# Mutations in a minibinder against a Silvimonas anti-anti-sigma factor

The target is an anti-anti-sigma factor from Silvimonas.

Target sequence: MQAILELAQPVAHIRLAGHFTWEGQRSFRQVTQDMLGHADIEAIHFDLARVESMDSTALGMLLLLHERAPGRAIVLHGLRADIREMVDIANTGGIFELR

Starting binder sequence: MSKAEKEFKEFKKELEEILDEFEKIVKENGIKDEKIIEAIEFARDLMRVYAKAFENIPPENQKKFLKYFKEGFREILKYLESEIEKALQ

Predicted complex (target, then binder):
């Protein structure tokens, strides 16, 4: 999985491409840890339009990010319909903003 | 306690026992592979965040959420079994 961080403070844009699964965990961790090193980020925008596959481990990674980034909005763009239900079920209390 | 809630707790306990066993094998055999160590850590983190999320899942969605929880661990456990077996050869 390819992960690219682009900072436009107070927003961090993260573009993901390929397979957002367990195999992408290291790339996801690296980019999100880099992003969290910047103190002035208030919102994290994920562009998922180029994600070819996504599974429940990716949901786990997003839930972990929410836990580690309190007070920061997490916005998901381009979420595929076949995984939308999984995210909606876990999105209790509006943890994620779906666009 | 709902049926899905009881099943979730049982599955989580089984996963903890499996991860404990993997960690014991890794330590006893001096395995230093960072990918194996990171996979065990991620699996434990995943259990914790899924358990927190489950507390807020409405009853009508608990069975589906449990299905997703199980699916996520299946791939990680397959990876760990394979990589640990390779490291022991």
């Amino acid at each position: 999985m390819q992960a690219i961080l682009e900072l436009a403070q107070p927003v961090a844009h993260i573009r993901l491409a390929g397979h957002f699964t367990w195999e992408g965990q290291r790339s996801f961790r690296q980019v999100t840890q880099d992003m969290l090193g910047h103190a002035d980020i208030e919102a994290i925008h994920f562009d998922l339009a180029r994600v070819e596959s996504m599974d429940s481990t990716a949901l786990g990674m997003l839930l972990l990010l929410h836990e580690r980034a309190p007070g920061r909005a997490i916005v998901l763009h381009g979420l595929r319909a076949d995984i939308r239900e999984m995210v909606d079920i876990a999105n209790t209390g509006g943890i994620f903003e779906l666009r | 306690m709902s049926k899905a809630e009881k099943e979730f707790k049982e599955f989580k306990k089984e996963l903890e026992e499996i991860l404990d066993e993997f960690e014991k094998i890794v330590k006893e055999n001096g395995i230093k592979d960072e990918k194996i160590i990171e996979a065990i850590e991620f699996a434990r983190d995943l259990m914790r965040v899924y358990a927190k999320a489950f507390e807020n899942i409405p009853p009508e969605n608990q069975k589906k959420f449990l299905k997703y929880f199980k699916e996520g661990f299946r791939e990680i456990l397959k990876y760990l079994e394979s990589e640990i077996e390779k490291a022991l050869q």

All structures and changes in binding described here are computed predictions, not measurements.

## 1. Positions 38 and 79

The binder receives arginine in place of Glu38, a second-helix residue salt-bridged to target Arg26, and phenylalanine in place of Tyr79, a third-helix residue resting on target Trp22. The pair is predicted to be neutral, so the starting design stays. Phe79 keeps its contact, while Arg38 lies against the target's like-charged Arg29. Both binder salt bridges to Arg26, from Glu34 and Glu38, disappear, suggesting that they contribute little.

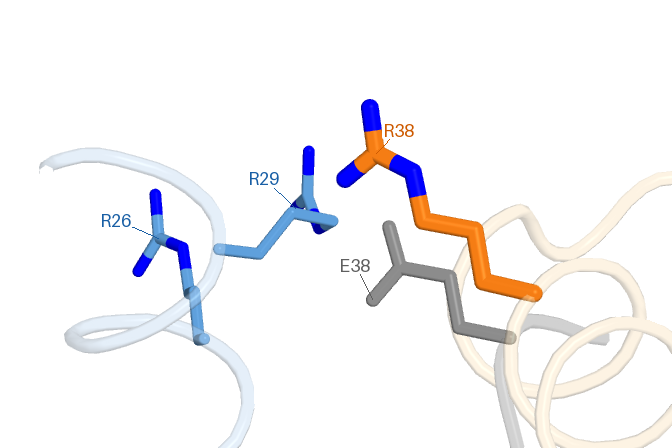
Arginine in place of Glu38 near target Arg26 and Arg29, with the old side chain gray, the new one orange and target residues blue. In every panel, a dashed line is a polar contact in that particular model; the discussion ignores those that don't recur across predictions.

## 2. Positions 38 and 76

Asparagine goes in place of Glu38, the partner of target Arg26, and valine in place of third-helix Ile76, which touches target Trp22 and Thr57. The mutations are predicted to be tolerated, without gain. Asn38 only grazes target Arg29, and the shorter Val76 retains Trp22 alone. Again the salt bridges to Arg26 appear dispensable.

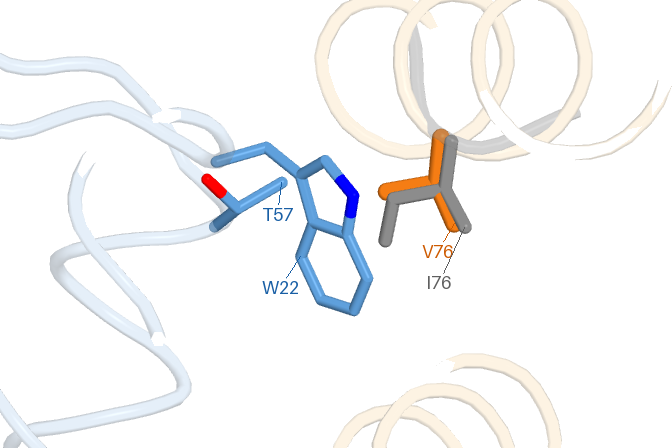
Valine in place of Ile76, with target Trp22 and Thr57.

## 3. Positions 48 and 52

This design has serine in place of Arg48 and glutamine in place of Lys52, two second-helix residues that form salt bridges with target Glu67. Predicted binding is about the same. Ser48 makes no lasting contact, while Gln52 hydrogen-bonds to Glu67. That bond, and relief of the repulsion between Arg48 and target Arg68, may offset the lost charge pairs.

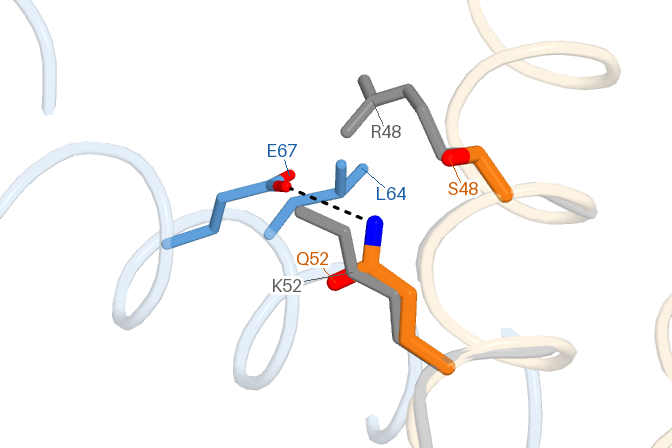
Serine in place of Arg48 and glutamine in place of Lys52, with target Leu64 and Glu67.

## 4. Positions 35 and 53

The second helix takes arginine in place of Lys35 and methionine in place of Ala53, which barely reach target Arg26 and Leu63, respectively. The effect is predicted to be neutral. Arg35 remains peripheral. Met53 packs against target Leu63 and Ala90, but binder Phe65 loses Ala90, so the new packing may merely replace the old.

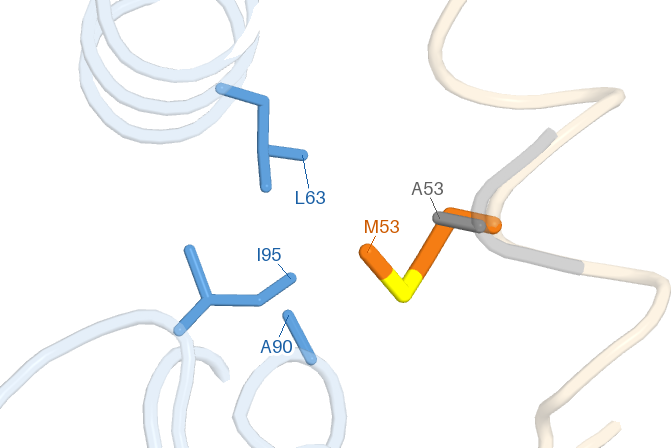
Methionine in place of Ala53, with target Leu63, Ala90 and Ile95.

## 5. Positions 53 and 79

Here the binder carries arginine in place of Ala53, at the edge of target Leu63, and phenylalanine in place of Tyr79, on target Trp22. The combination is predicted to strengthen binding and becomes the best design so far. Arg53 lies against target Leu63 and Ile95 and hydrogen-bonds to the backbone of Ala90 and Thr92. Its long chain suits nonpolar neighbors, while its tip can donate bonds to carbonyl oxygens. Phe79 simply keeps Trp22, making Arg53 the likelier contributor, although neither mutation is tested alone.

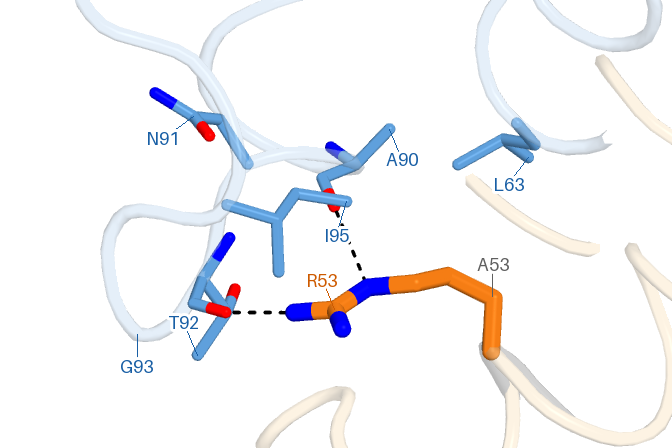
Arginine in place of Ala53, with target Leu63, Ala90, Thr92 and Ile95.

## 6. Positions 56 and 75

With Arg53 and Phe79 carried forward, valine goes in place of second-helix Asn56 and glutamine in place of third-helix Glu75. The original residues skim target Thr92 and Trp22, respectively. The changes are predicted to be tolerated. Gln75 stays marginal, and the Val56 backbone bonds to target Asn91. Binder Arg53 loses its hydrogen bonds, but new contacts, including a salt bridge from binder Lys52 to target Glu67, may compensate.

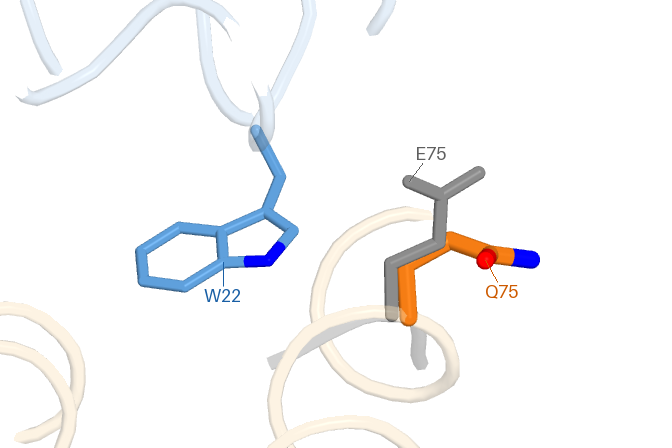
Glutamine in place of Glu75, with target Trp22.

## 7. Positions 48 and 61

The mutations are phenylalanine in place of Arg48, which pairs with target Glu67, and tryptophan in place of third-helix Asn61, which contacts target Ile89. They are predicted to be neutral. Both rings rest on the same partners, and binder Lys52 forms a salt bridge to Glu67. Extra aromatic bulk seems to offer little here.

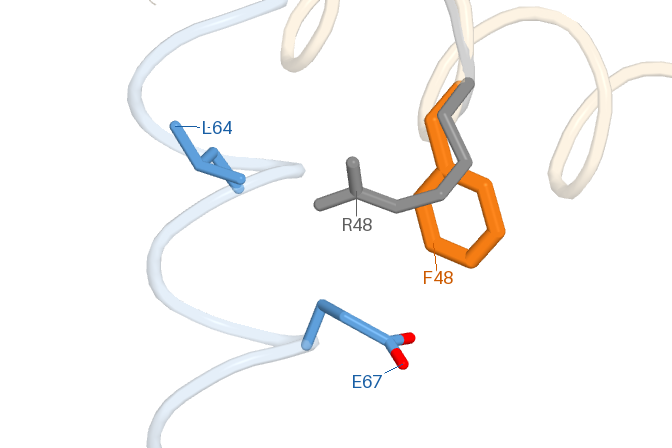
Phenylalanine in place of Arg48, with target Leu64 and Glu67.

## 8. Positions 53 and 75

Proline goes in place of Arg53, removing the side chain that spans target Leu63, Ile95, Ala90 and Thr92, and alanine in place of Glu75, near target Trp22. The pair is predicted to be deleterious and is dropped. Pro53 only brushes Ala90 and Thr92, and Ala75 has no stable contact. Proline probably accounts for the decline, since it gives up arginine's packing and hydrogen bonds and can distort a helix.

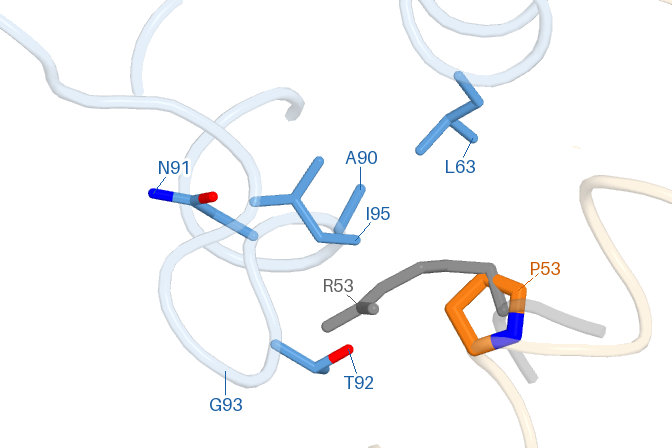
Proline in place of Arg53, with target Leu63, Ala90, Thr92 and Ile95.

## 9. Positions 39 and 72

The design has glycine in place of second-helix Ala39, which rests on target Trp22, and alanine in place of third-helix Gly72, whose backbone bonds to target Ser56 and Thr57. This is predicted to be beneficial, giving a new best design so far. Gly39 scarcely meets Trp22. Ala72 keeps the Ser56 bond and packs against both Ser56 and Thr57. Its methyl group may fill a small gap and steady the helix, though glycine could also help by giving Trp22 room.

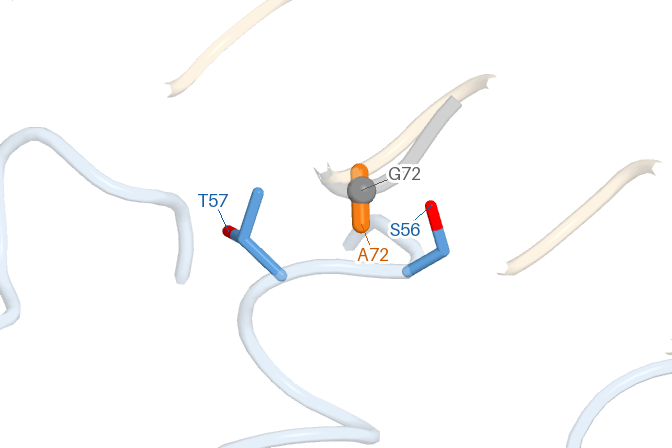
Alanine in place of Gly72, with target Ser56 and Thr57.

## 10. Positions 39 and 49

Building on the design with Gly39 and Ala72, the second helix takes isoleucine in place of Gly39, beside target Trp22, and tyrosine in place of Val49, which sits on target Leu63, Leu64 and Glu67. The result is predicted to be severely damaging and is discarded. Ile39 contacts Trp22, and Tyr49 adds a hydrogen bond to target His66. However, binder Phe42 loses target Gln25 and Arg29, and binder Tyr50 loses its bond to target Ser56. Either larger side chain may push the helix out of position.

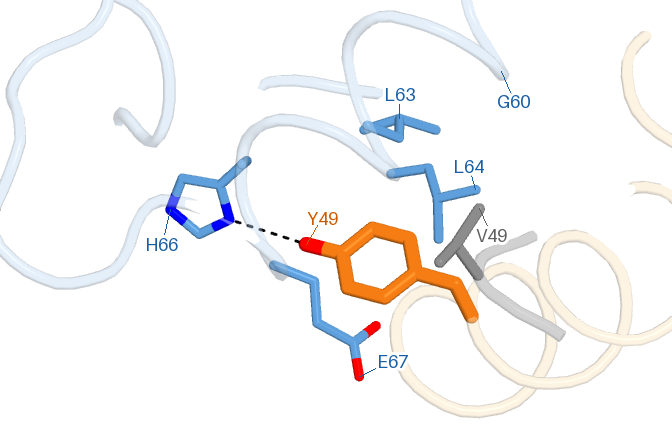
Tyrosine in place of Val49, with target Leu63, Leu64, His66 and Glu67.

## 11. Positions 68 and 74

The third helix receives phenylalanine in place of Tyr68 and asparagine in place of Arg74. Tyr68 packs against target Met86 and Ile89 and bonds through its backbone to Ser56, whereas Arg74 has no steady partner. The predicted effect is neutral. Phe68 preserves all these contacts, none of which needs a hydroxyl, and Asn74 stays off the interface.

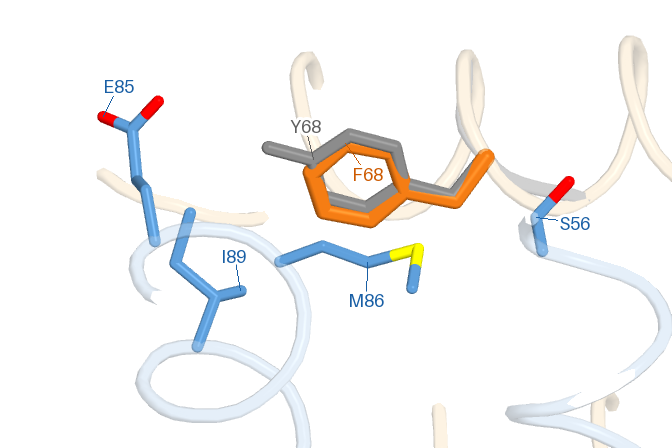
Phenylalanine in place of Tyr68, with target Ser56, Met86 and Ile89.

## 12. Positions 50 and 75

Phenylalanine goes in place of second-helix Tyr50, which bonds to the backbone of target Ser56 and touches Leu59 and Gly60. Isoleucine goes in place of Glu75, now at the fringe of target Asp55 and Thr57. Both together are predicted to be tolerated. Phe50 gives up the bond and lies on target Gly60 and Leu63, while Ile75 packs against Asp55 and Thr57. The new packing may balance the lost bond.

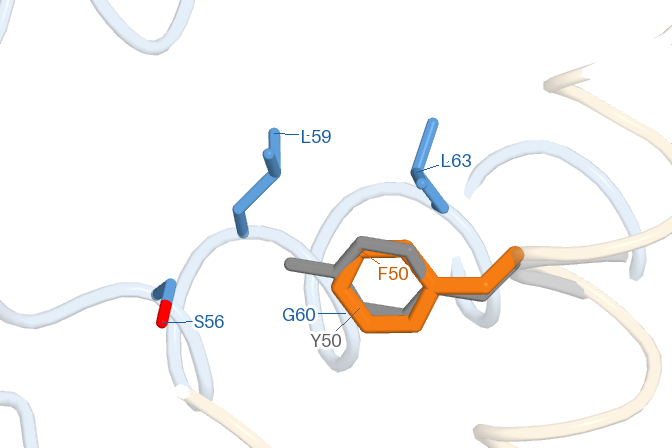
Phenylalanine in place of Tyr50, with target Ser56, Leu59, Gly60 and Leu63.

## 13. Positions 35 and 68

This design combines arginine in place of Lys35, near target Arg26, with phenylalanine in place of Tyr68, on target Met86 and Ile89. Predicted binding hardly changes. Arg35 remains marginal and Phe68 again keeps tyrosine's contacts, supporting the view that the hydroxyl is optional.

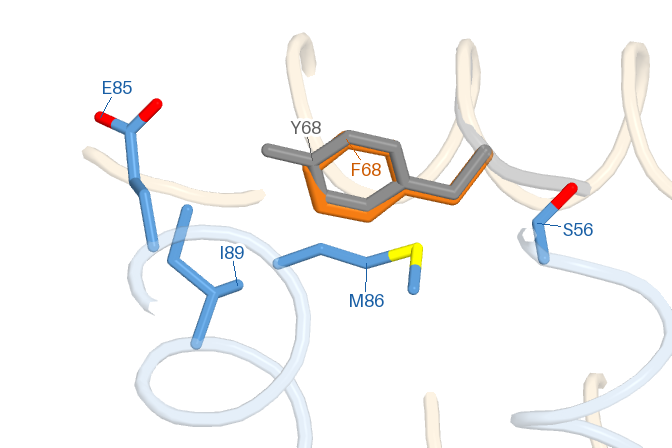
Phenylalanine in place of Tyr68, with target Ser56, Glu85, Met86 and Ile89.

## 14. Positions 53 and 56

The binder takes lysine in place of Arg53, which bonds to the backbone of target Ala90 and Thr92, and aspartate in place of Asn56, which grazes Thr92. The pair is predicted to be neutral. Lys53 keeps both bonds, adds another to Thr92 and packs against target Leu63 and Ala90, while Asp56 leans on Thr92. Lysine's long chain and positive tip apparently serve much as arginine's do.

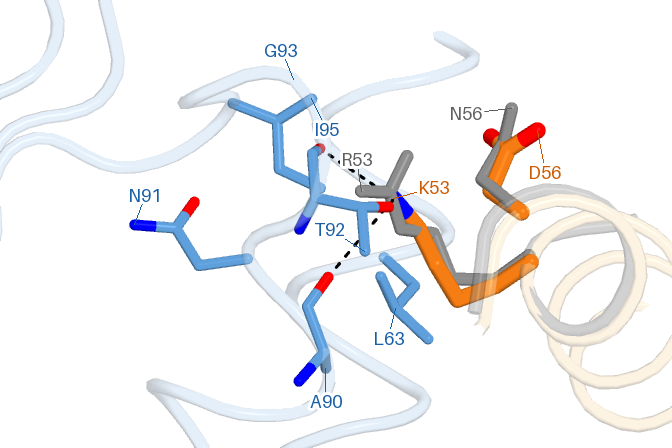
Lysine in place of Arg53 and aspartate in place of Asn56, with target Leu63, Ala90 and Thr92.

## 15. Positions 53 and 57

Methionine goes in place of both Arg53, the hydrogen-bond donor to target Ala90 and Thr92, and Ile57, a loop residue lightly touching target Ile89, Ala90 and Thr92. The mutations are predicted to weaken binding greatly and are dropped. Met53 packs against target Leu63 and Ala90 but cannot make arginine's bonds, and Met57 rests on Ile89. The missing bonds probably matter, yet design 6 tolerates their loss, so the loop mutation may share the cost.

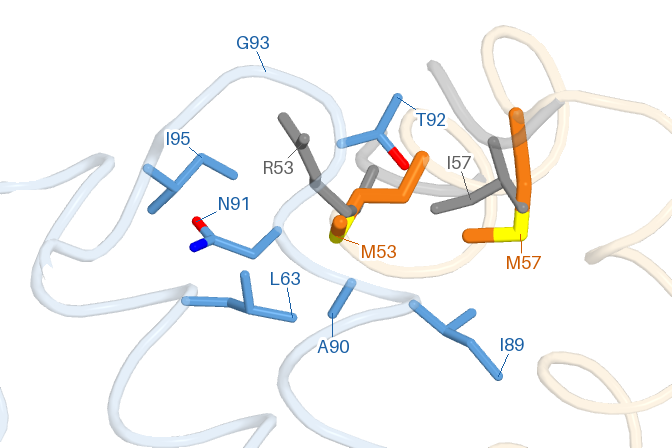
Methionine in place of Arg53 and Ile57, with target Leu63, Ile89, Ala90 and Thr92.

## 16. Positions 72 and 75

The third helix carries aspartate in place of Ala72, which fits against target Ser56 and Thr57, and proline in place of Glu75, bordering target Asp55 and Thr57. This is predicted to be tolerated. Asp72 hydrogen-bonds to the side chain and backbone of Ser56, perhaps offsetting repulsion from nearby Asp55. Pro75 only skims target Trp22, and the contacts do not explain why the helix accepts it.

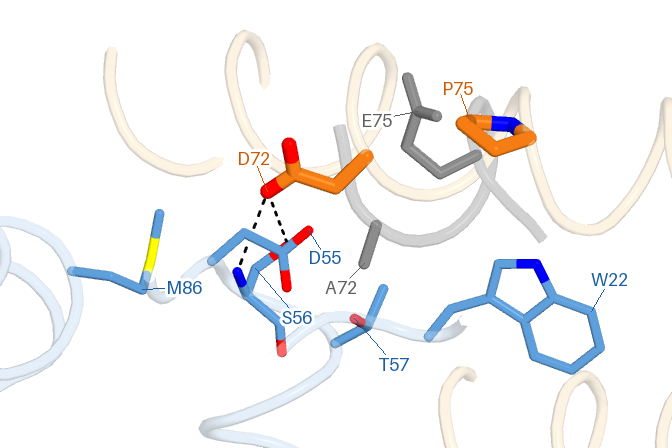
Aspartate in place of Ala72 and proline in place of Glu75, with target Trp22, Asp55, Ser56 and Thr57.

## 17. Positions 38 and 56

Proline goes in place of Glu38, now salt-bridged to target Arg26 and Arg29, and glutamine in place of Asn56, near target Thr92. The outcome is predicted to be neutral. Pro38 barely reaches Arg29, and Gln56 remains at the edge of Thr92. These salt bridges again seem expendable, possibly because water competes for the charges.

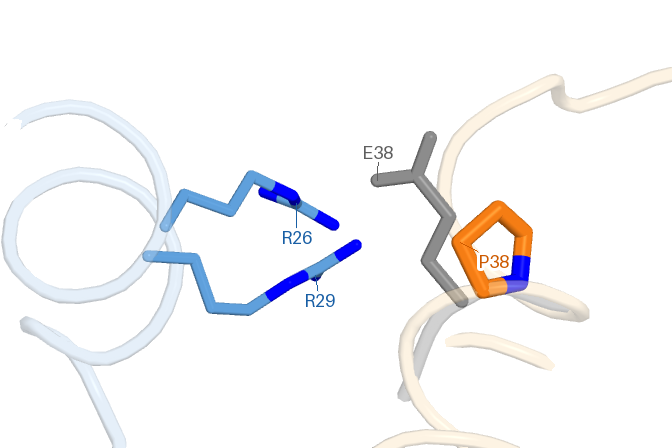
Proline in place of Glu38, with target Arg26 and Arg29.

## The best design and the target's preferences

Design 9 is the best overall, carrying Gly39, Arg53, Ala72 and Phe79. It is predicted to bind far better than the starting design, with a confidently modelled interface.

Final binder sequence: MSKAEKEFKEFKKELEEILDEFEKIVKENGIKDEKIIEGIEFARDLMRVYAKRFENIPPENQKKFLKYFKEAFREILKFLESEIEKALQ

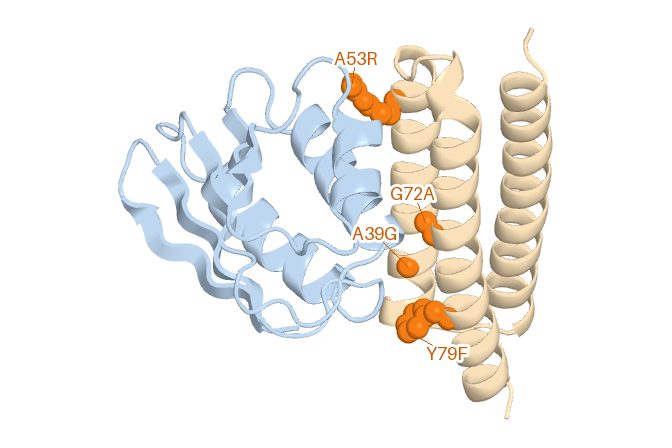
The final complex, with the target pale blue, the binder pale orange and side chains that differ from the start as orange spheres.

The predictions favor a largely nonpolar interface on two binder helices. Phe42, Leu46, Val49 and Tyr50 cover target Trp22 and the stretch from Leu59 to Leu64. Phe65 and Tyr68 meet target Met86, Ile89 and Ala90, while Ile76 and Phe79 also rest on Trp22. Binder positions 42, 46 and 65 are never varied, so their role is inferred from contacts. Either tyrosine or phenylalanine is accepted at 50, 68 and 79.

At binder position 53, the predictions favor arginine or lysine, long enough to pack against target Leu63 and bond to the backbone of Ala90 and Thr92. They also favor glycine at 39 together with alanine at 72, although aspartate is tolerated at 72. Binder positions 38, 48, 56 and 75 accept varied chemistry, and individual salt bridges appear to matter little. The changes to avoid, each tested only alongside a second mutation, are proline at 53, methionine at both 53 and 57, and bulky residues at both 39 and 49.